Student: What surface does this nanobody cover on its target, a phage tail assembly chaperone from Pelagibacterium sp.?

Tutor: A helical stretch rich in acidic residues, and the neighbouring loop with its hydrophobic side chains. All structures and binding changes here are computed predictions, not measurements.

Student: These are the sequences, with each chain numbered sequentially rather than by an antibody scheme.

Target: MTWTPDPSIIITAEQKAGAQQEHAWATLRAERDRLFEETRWLVERHTEELLLGRATTLSASEYADLLAYRQDLRDLPENTIDAAEVVWPEKPEV

Starting nanobody: QVQLVETGGGLVQPGGSLRLSCTASGFTFRYSAMTWYRQAPGKQRELVAVIYSGGGGANYTDSVRGRFTISRDNTKNMVYLQMNSLKPEDTAVYYCNVSLRDSWGQGTQVTVSS

Folding the sequences together gives this model.
């Protein structure tokens, strides 16, 4: 199989910088979604325990900290200035 | 009602330092991310720094990274901005805010002039 590069894929410095920014934002959102999903079961368990009238595994303050962390993740794209230089919210120990 | 009161601004020479304070009320401060914005004359308000509800991390705009530090005191419902190595380009009115609310205080003027 013989292949030569399409001239239209030659990338200028400006186009490369733009593509790197788009990639950084996509990477940030993907990691945010992963972290958000990683903690969903804790919210589901707490909600089920309350609805069933059972003692909750997380204390009220631990659960509030978890929800605040999840809210910081939800808001992260709006609170991030440079996706390549993001510092992440700390996950609480639950 | 969300209330935000900014203090600590002033006139300072290039290279100087200022510490801004923001007193916040009307919301559950501990569980809210807090931000600092600034608005220079003739420009749109820009995000300067954000500190997460957990207090363990912060993000900064490129022009202030390494010079400004955002911090919070959850027992006093206060957020701070320590500004070091100030430049004339930092001249602006500085506002704190809570990321979930569109409420603004009067801001505090910072003027850096040689």
């Amino acid at each position: 199989m013989t292949w030569t590069p399409d001239p239209s894929i030659i990338i200028t410095a400006e186009q490369k910088a733009g593509a790197q920014q788009e990639h950084a934002w996509a990477t940030l959102r993907a990691e945010r979604d992963r972290l958000f999903e990683e903690t969903r079961w804790l919210v589901e368990r707490h909600t089920e325990e309350l609805l069933l009238g059972r003692a909750t595994t997380l204390s009220a303050s631990e659960y509030a900290d978890l929800l605040a962390y999840r809210q910081d993740l939800r808001d992260l794209p709006e609170n991030t200035i440079d996706a390549a230089e993001v510092v992440w919210p700390e996950k609480p120990e639950v | 009602q969300v209330q935000l009161v900014e203090t600590g601004g002033g006139l300072v020479q290039p290279g100087g330092s200022l510490r801004l304070s923001c007193t916040a009320s009307g919301f559950t401060f501990r569980y809210s991310a807090m931000t600092w914005y600034r608005q220079a004359p003739g420009k749109q308000r820009e995000l300067v720094a954000v500190i997460y509800s957990g207090g363990g991390g912060a993000n900064y705009t490129d022009s202030v990274r390494g010079r400004f530090t955002i911090s919070r005191d959850n027992t006093k419902n206060m957020v701070y901005l320590q500004m070091n190595s100030l430049k004339p380009e930092d001249t602006a009115v500085y506002y704190c805010n809570v990321s979930l609310r569109d409420s603004w205080g009067q801001g505090t003027q910072v003027t850096v002039s040689s």

Each variant builds on the current lead, the best design so far. What does Y52R+L100D do? The binder's Tyr52, in CDR2, lies against target Asp72, Leu76, Val87, Trp88 and Pro89, and hydrogen-bonds to Val87's backbone. Its Leu100, in CDR3, touches target Asp75.

Tutor: Predicted binding is much weaker, with no reliable pose. Removing an aromatic ring from a largely hydrophobic patch could hurt, as could putting an acid beside Asp75.

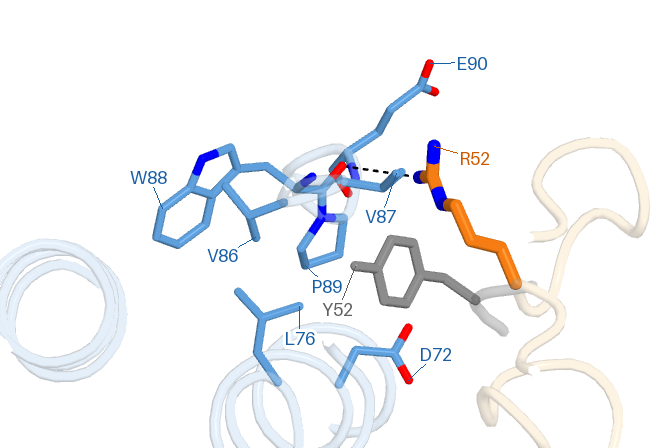
Y52R near target Asp72, Leu76, Val87 and Pro89, with the old side chain gray, the new orange and target residues blue. Each close-up shows one of several predicted models, with close polar atoms joined by dashes; a bond that most other predictions lack is treated as absent in the text.

Student: And R30T+N59L? Arg30, in CDR1, forms a salt bridge with target Asp65, and Asn59, in CDR2, hydrogen-bonds to the target backbone at Val87.

Tutor: The modelled interaction gets far weaker, and the binder's placement becomes uncertain. Threonine cannot make that salt bridge, nor leucine a side-chain hydrogen bond, so either may be responsible.

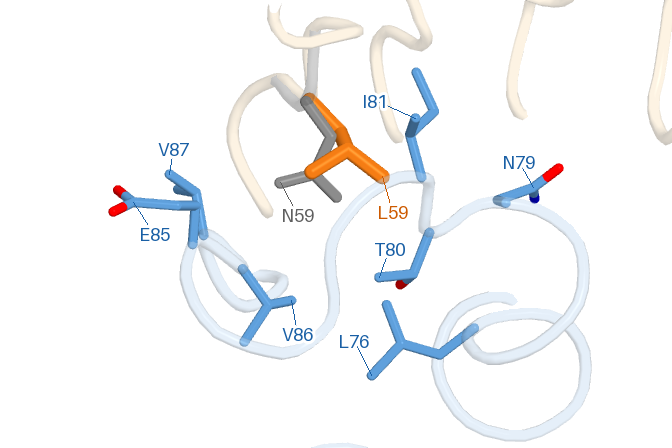
N59L overlaid on the earlier pose, near target Asn79, Ile81 and Val87.

Student: What about G54P+L100Y? Gly54, in CDR2, grazes target Asp72, while Leu100 rests on Asp75.

Tutor: Predicted binding is weaker. Pro54 makes no consistent contact, and Tyr100 lies against target Glu78 instead. Proline may constrain the loop, but the two effects cannot be separated.

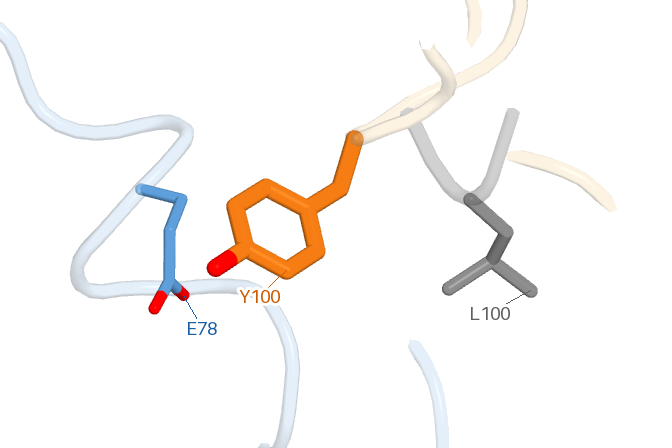
L100Y beside target Glu78.

Student: What if L100R alone replaces that leucine on target Asp75?

Tutor: The modelled interaction gets stronger, making this the current lead. Arg100 forms a salt bridge with Asp75 and a backbone hydrogen bond with target Glu78. Pairing with the acid probably outweighs having the target's positive Arg74 alongside.

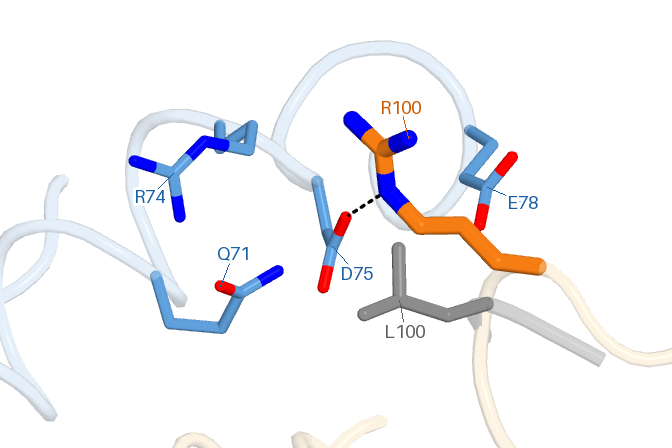
L100R among target Arg74, Asp75 and Glu78.

Student: How does Y31L+Y52W fare? Tyr31, in CDR1, covers target Ala64, Leu67 and Ala68. Tyr52 still sits on Asp72, Leu76, Val87 and Pro89.

Tutor: Predicted binding is stronger, and both changes carry forward. Leu31 keeps the two alanines. Trp52 retains the hydrogen bond to Val87's backbone and also reaches target Asn79, while binder Arg65 gains a salt bridge with target Glu85. The larger ring may fill the patch better, though neither change is tested alone.

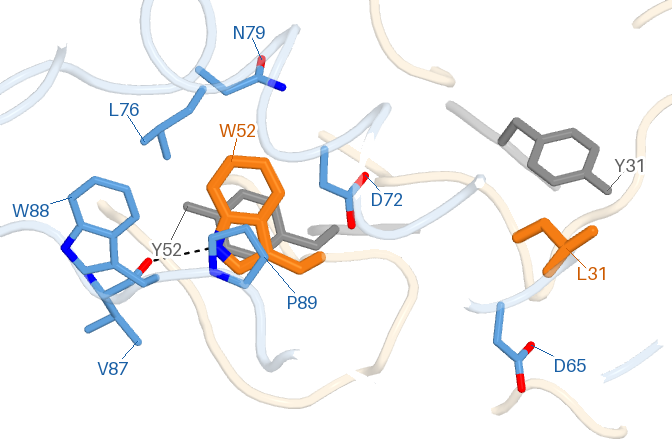
Y52W and Y31L with target Asp65, Asp72, Leu76, Asn79 and Pro89.

Student: And G57I, in CDR2, where the glycine only brushes target Val87?

Tutor: That makes predicted binding weaker. Ile57 still hardly meets Val87, and binder Asn59 shifts its hydrogen bond from Val87's backbone to target Asn79's. In this setting, the added bulk seems to disturb a neighbour without finding a surface of its own.

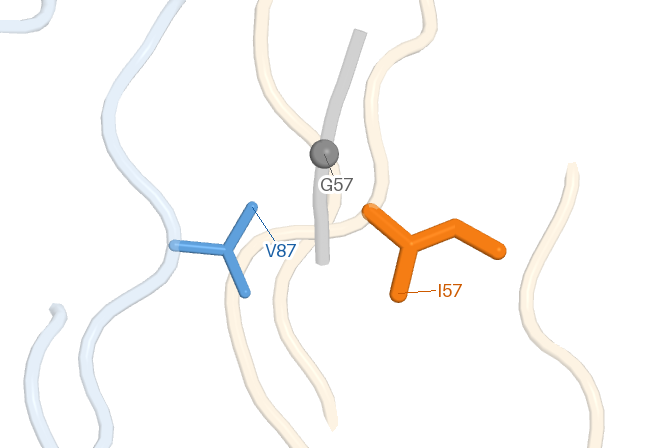
G57I near target Val87.

Student: What happens with A58M+N59Y? Ala58 skims target Val87. Asn59 touches Val86 and Val87 and bonds to the latter's backbone.

Tutor: The modelled interaction gets much weaker. Met58 adds little, while Tyr59 spreads over target Thr80, Ile81, Glu85 and Val87, bonding to the backbone of Ile81 and Asp82. Binder Arg65 loses its salt bridge. The ring may be displacing a better arrangement despite its extra contacts.

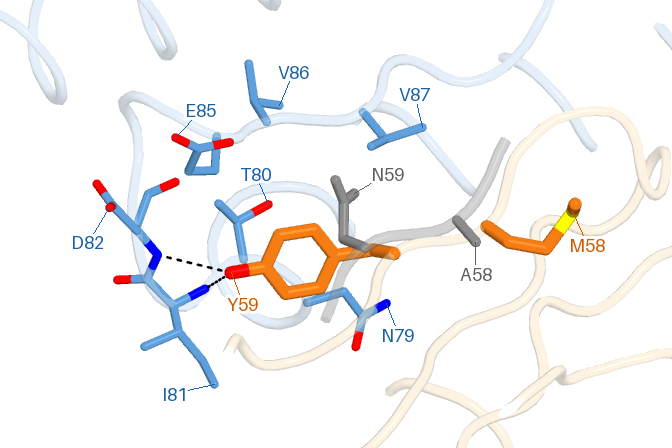
N59Y and A58M with target Thr80, Ile81, Glu85 and Val87.

Student: What of S32V+G57I+A58T? Ser32, in CDR1, has no consistent partner, and Gly57 and Ala58 just graze target Val87.

Tutor: Predicted binding is stronger, so all three enter the current lead. Ile57 now rests on target Pro89 and Glu90, and binder Ala33 gains a backbone hydrogen bond to target Asp72. Val32 and Thr58 make only glancing contact, and Asn59 loses its bond to Val87. Since G57I alone weakens the prediction, its companions may help position the loops.

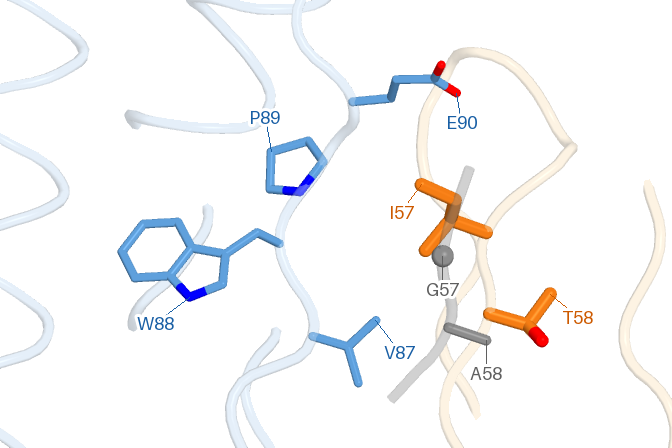
G57I and A58T with target Val87, Pro89 and Glu90.

Student: How about L31I+V50I+S53F? Leu31 lies on target Ala64 and Ala68, Val50 on Asn79, and Ser53 hydrogen-bonds to Asp72 through both backbone and side chain.

Tutor: No dependable pose emerges, and predicted binding is far weaker. Swapping serine's hydroxyl for a bulky ring beside Asp72 is a plausible cause, but the other changes could contribute.

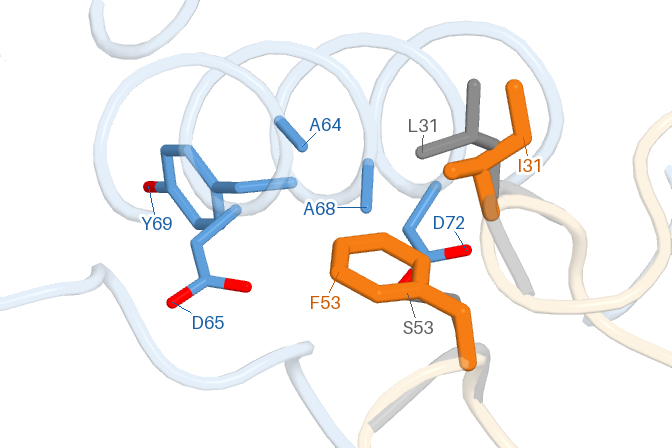
L31I and S53F overlaid on the earlier pose, near target Ala64, Ala68 and Asp72.

Student: And L31H+R101G? Leu31 has those two target alanines, and Arg101, in CDR3, scarcely reaches target Glu78.

Tutor: The modelled interaction gets weaker. His31 keeps only Ala68, and Gly101 has no steady partner. Polar histidine may suit the alanines less well, or glycine may loosen CDR3.

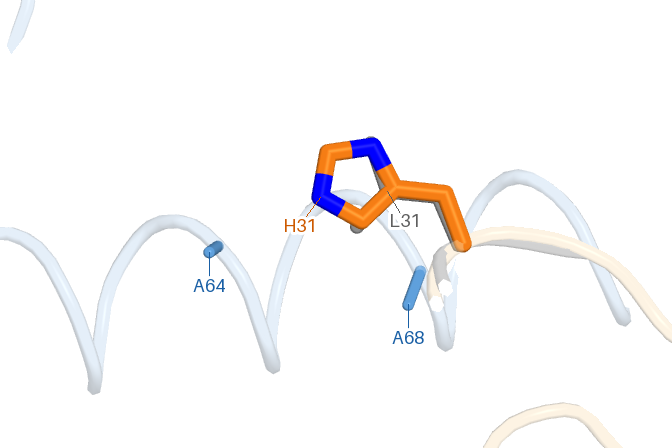
L31H near target Ala64 and Ala68.

Student: What does T35L+I57W do? Thr35, in CDR1, lightly touches target Asn79, and Ile57 sits on Pro89 and Glu90.

Tutor: Predicted binding is much weaker. Leu35 presses against Asn79, and Trp57 trades Pro89 for Val87 while hydrogen-bonding to Glu90. Binder Ala33 loses its bond to target Asp72, suggesting that the larger side chains shift the fit.

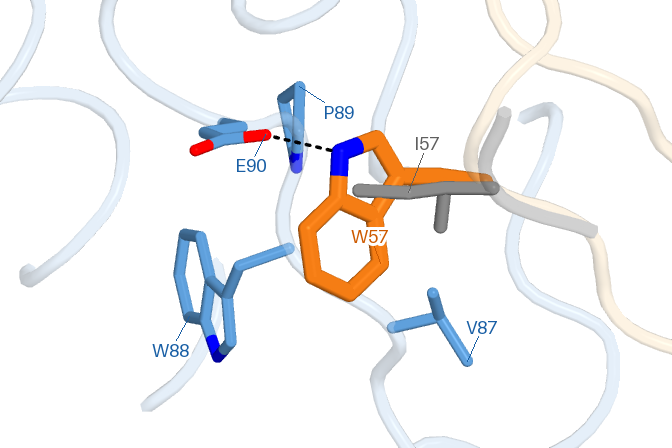
I57W with target Val87, Pro89 and Glu90.

Student: And T35Y alone, at that light contact with target Asn79?

Tutor: The modelled interaction gets far weaker, with no settled pose. There is probably too little room for a ring here.

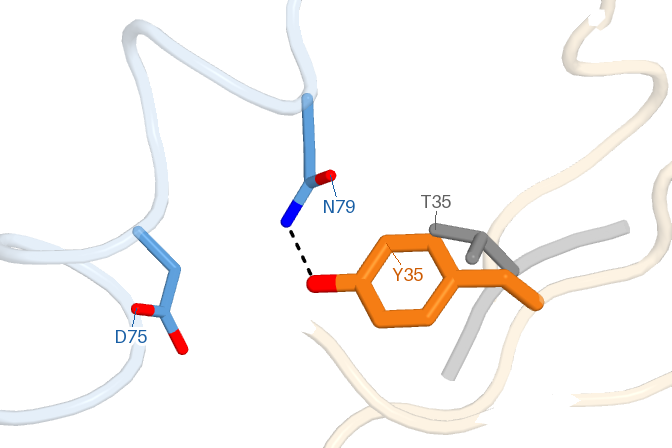
T35Y near target Asp75 and Asn79.

Student: What about V32P? The valine brushes target Gln71 and Asp72.

Tutor: Predicted binding is about the same, so the current lead stays. Pro32 rests on Gln71, and binder Arg30 takes over target Ala64 and Ala68 from Leu31. Ile57 loses Pro89. The gains and losses seem to cancel.

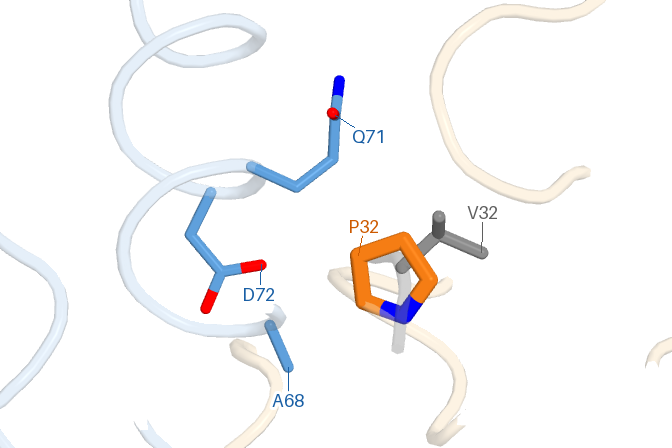
V32P with target Ala68, Gln71 and Asp72.

Student: How does S53K+T58F come out? Ser53 has its hydrogen bonds to target Asp72, and Thr58 skims Val87.

Tutor: Predicted binding is far weaker, and the pose is unreliable. Lysine complements Asp72 in charge but may be too long for serine's place. Phe58 could also be at fault.

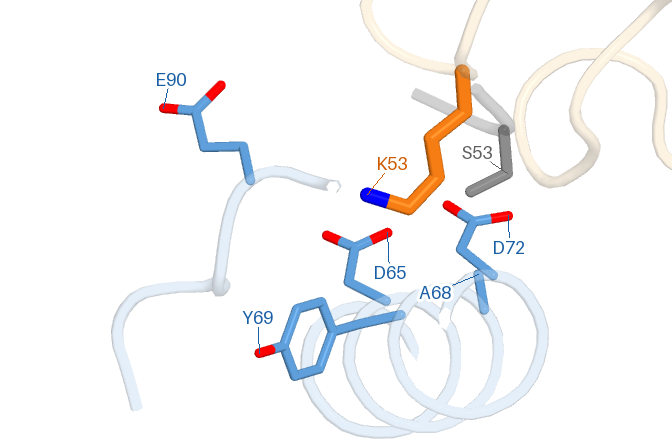
S53K near target Asp65, Tyr69 and Asp72.

Student: And R101D, reversing the charge of a residue that grazes target Glu78?

Tutor: The modelled interaction is essentially unchanged, and Arg101 stays. Asp101 makes no lasting contact, while binder Arg100 picks up target Arg74 and Glu78. Position 101 is probably too peripheral for its charge to matter much.

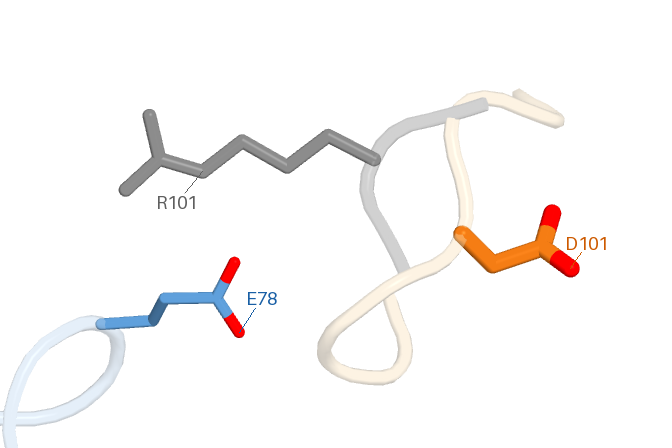
R101D near target Glu78.

Student: What about R30H+A33Y? Arg30 pairs with target Asp65, and Ala33's backbone bonds to Asp72.

Tutor: That leaves predicted binding much weaker. His30 loses the salt bridge. Tyr33 reaches target Asp72, Asp75 and Asn79, hydrogen-bonding to the latter two, but binder Trp52 loses Asn79 and Ile57 loses Pro89 and Glu90. The ring may push CDR2 away, compounding the lost charge pair.

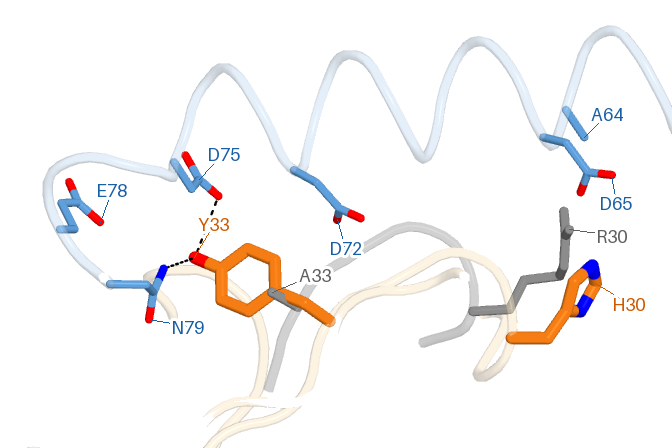
A33Y and R30H with target Asp65, Asp72, Asp75 and Asn79.

Student: And L31I+N59L? Leu31 covers target Ala64 and Ala68, and Asn59 lies against Val87.

Tutor: The modelled interaction gets much weaker, without a trustworthy pose. Each change has appeared in another variant with that result, but neither appears alone, so the cause is unresolved.

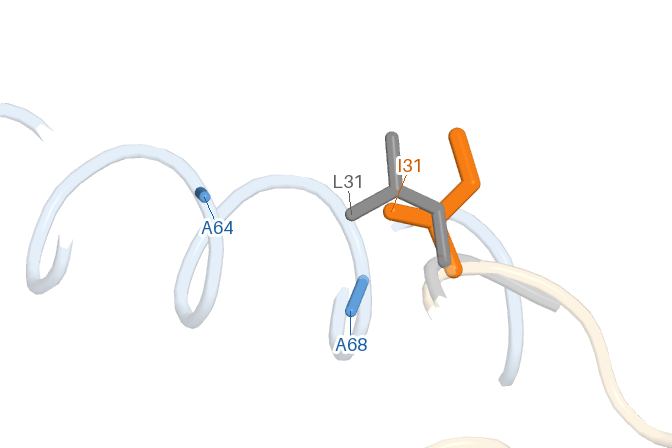
L31I near target Ala64 and Ala68.

Student: What does N59Y do by itself to that contact with target Val87?

Tutor: Predicted binding is far weaker. Tyr59 lies on target Ile81 instead, and binder Ser99 loses a hydrogen bond to target Asn79. Asn59 already lacks its bond to Val87 in the current lead, so size or shape is the likelier explanation.

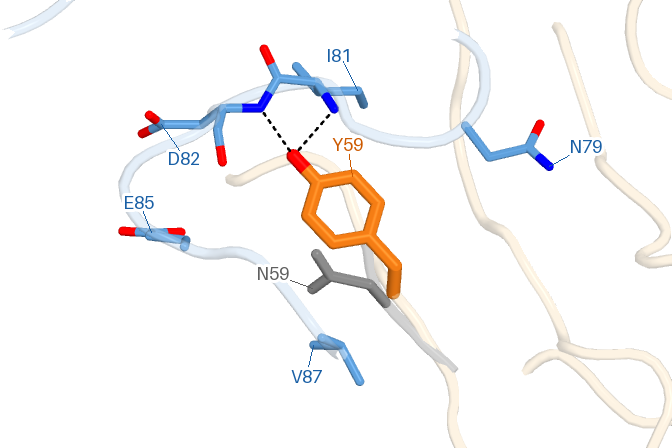
N59Y with target Asn79, Ile81 and Val87.

Student: How about L31D+T35V+V50L? Leu31 rests on the target's two alanines, while Thr35 grazes Asn79 and Val50 sits against it.

Tutor: The modelled interaction gets far weaker, and no clear pose forms. Asp31 would bring a charge to a nonpolar spot next to the target's acidic Asp65, though the changes around Asn79 may matter too.

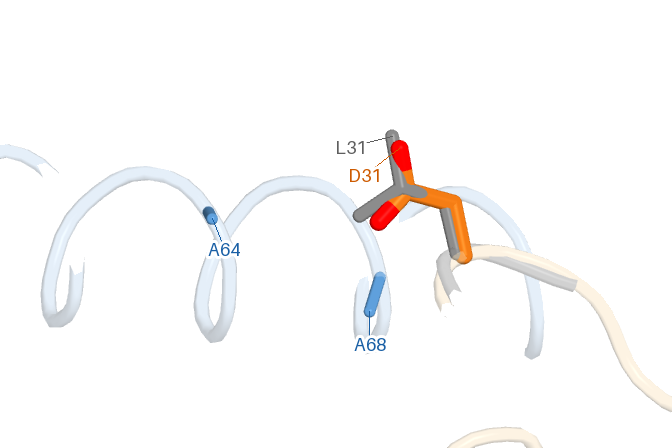
L31D overlaid on the earlier pose, near target Ala64 and Ala68.

Student: Which design is best overall?

Tutor: The one carrying Y31L+S32V+Y52W+G57I+A58T+L100R. Its predicted binding is much stronger than the starting nanobody's, and its interface is confidently modelled.

Final nanobody: QVQLVETGGGLVQPGGSLRLSCTASGFTFRLVAMTWYRQAPGKQRELVAVIWSGGGITNYTDSVRGRFTISRDNTKNMVYLQMNSLKPEDTAVYYCNVSRRDSWGQGTQVTVSS

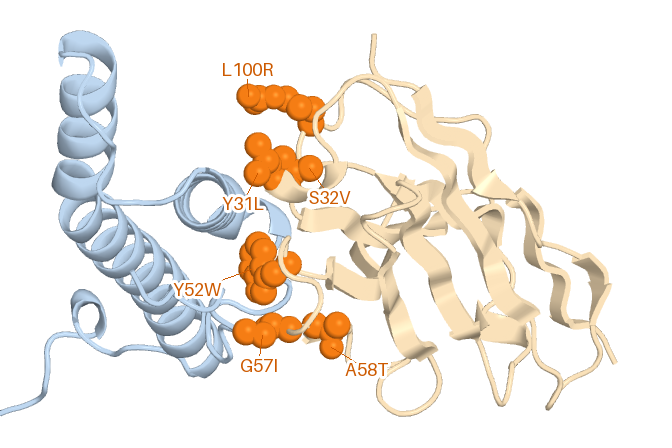
The final complex, with the target pale blue, the binder pale orange and side chains that differ from the start as orange spheres.

Student: So what does this target want from a binder?

Tutor: The predictions favor an aromatic residue at binder position 52, with tryptophan covering target Asp72, Leu76, Asn79 and Pro89. They favor small Ala33 and Ser53 hydrogen-bonding to Asp72, Arg30 pairing with Asp65, and Leu31 on the two alanines. Arginine beats leucine at 100, although its salt bridge with Asp75 is not among the final design's steady contacts. There, binder Ser99 touches Asp75 and bonds to Asn79.

Along the target's loop, they favor compact Asn59 against Val87, and Ile57 on Pro89 and Glu90 when accompanied by Val32 and Thr58. The binder's Val50 rests on Asn79, and its framework Leu47 and Thr61 on Ile81. Positions 32 and 101 tolerate some variation.

The clearest thing to avoid is a bulky ring at 35 or 59. Large residues at 33 and 53 also look unfavorable, though that evidence comes only from combined changes. Added contacts do not appear to help when they cost the existing fit.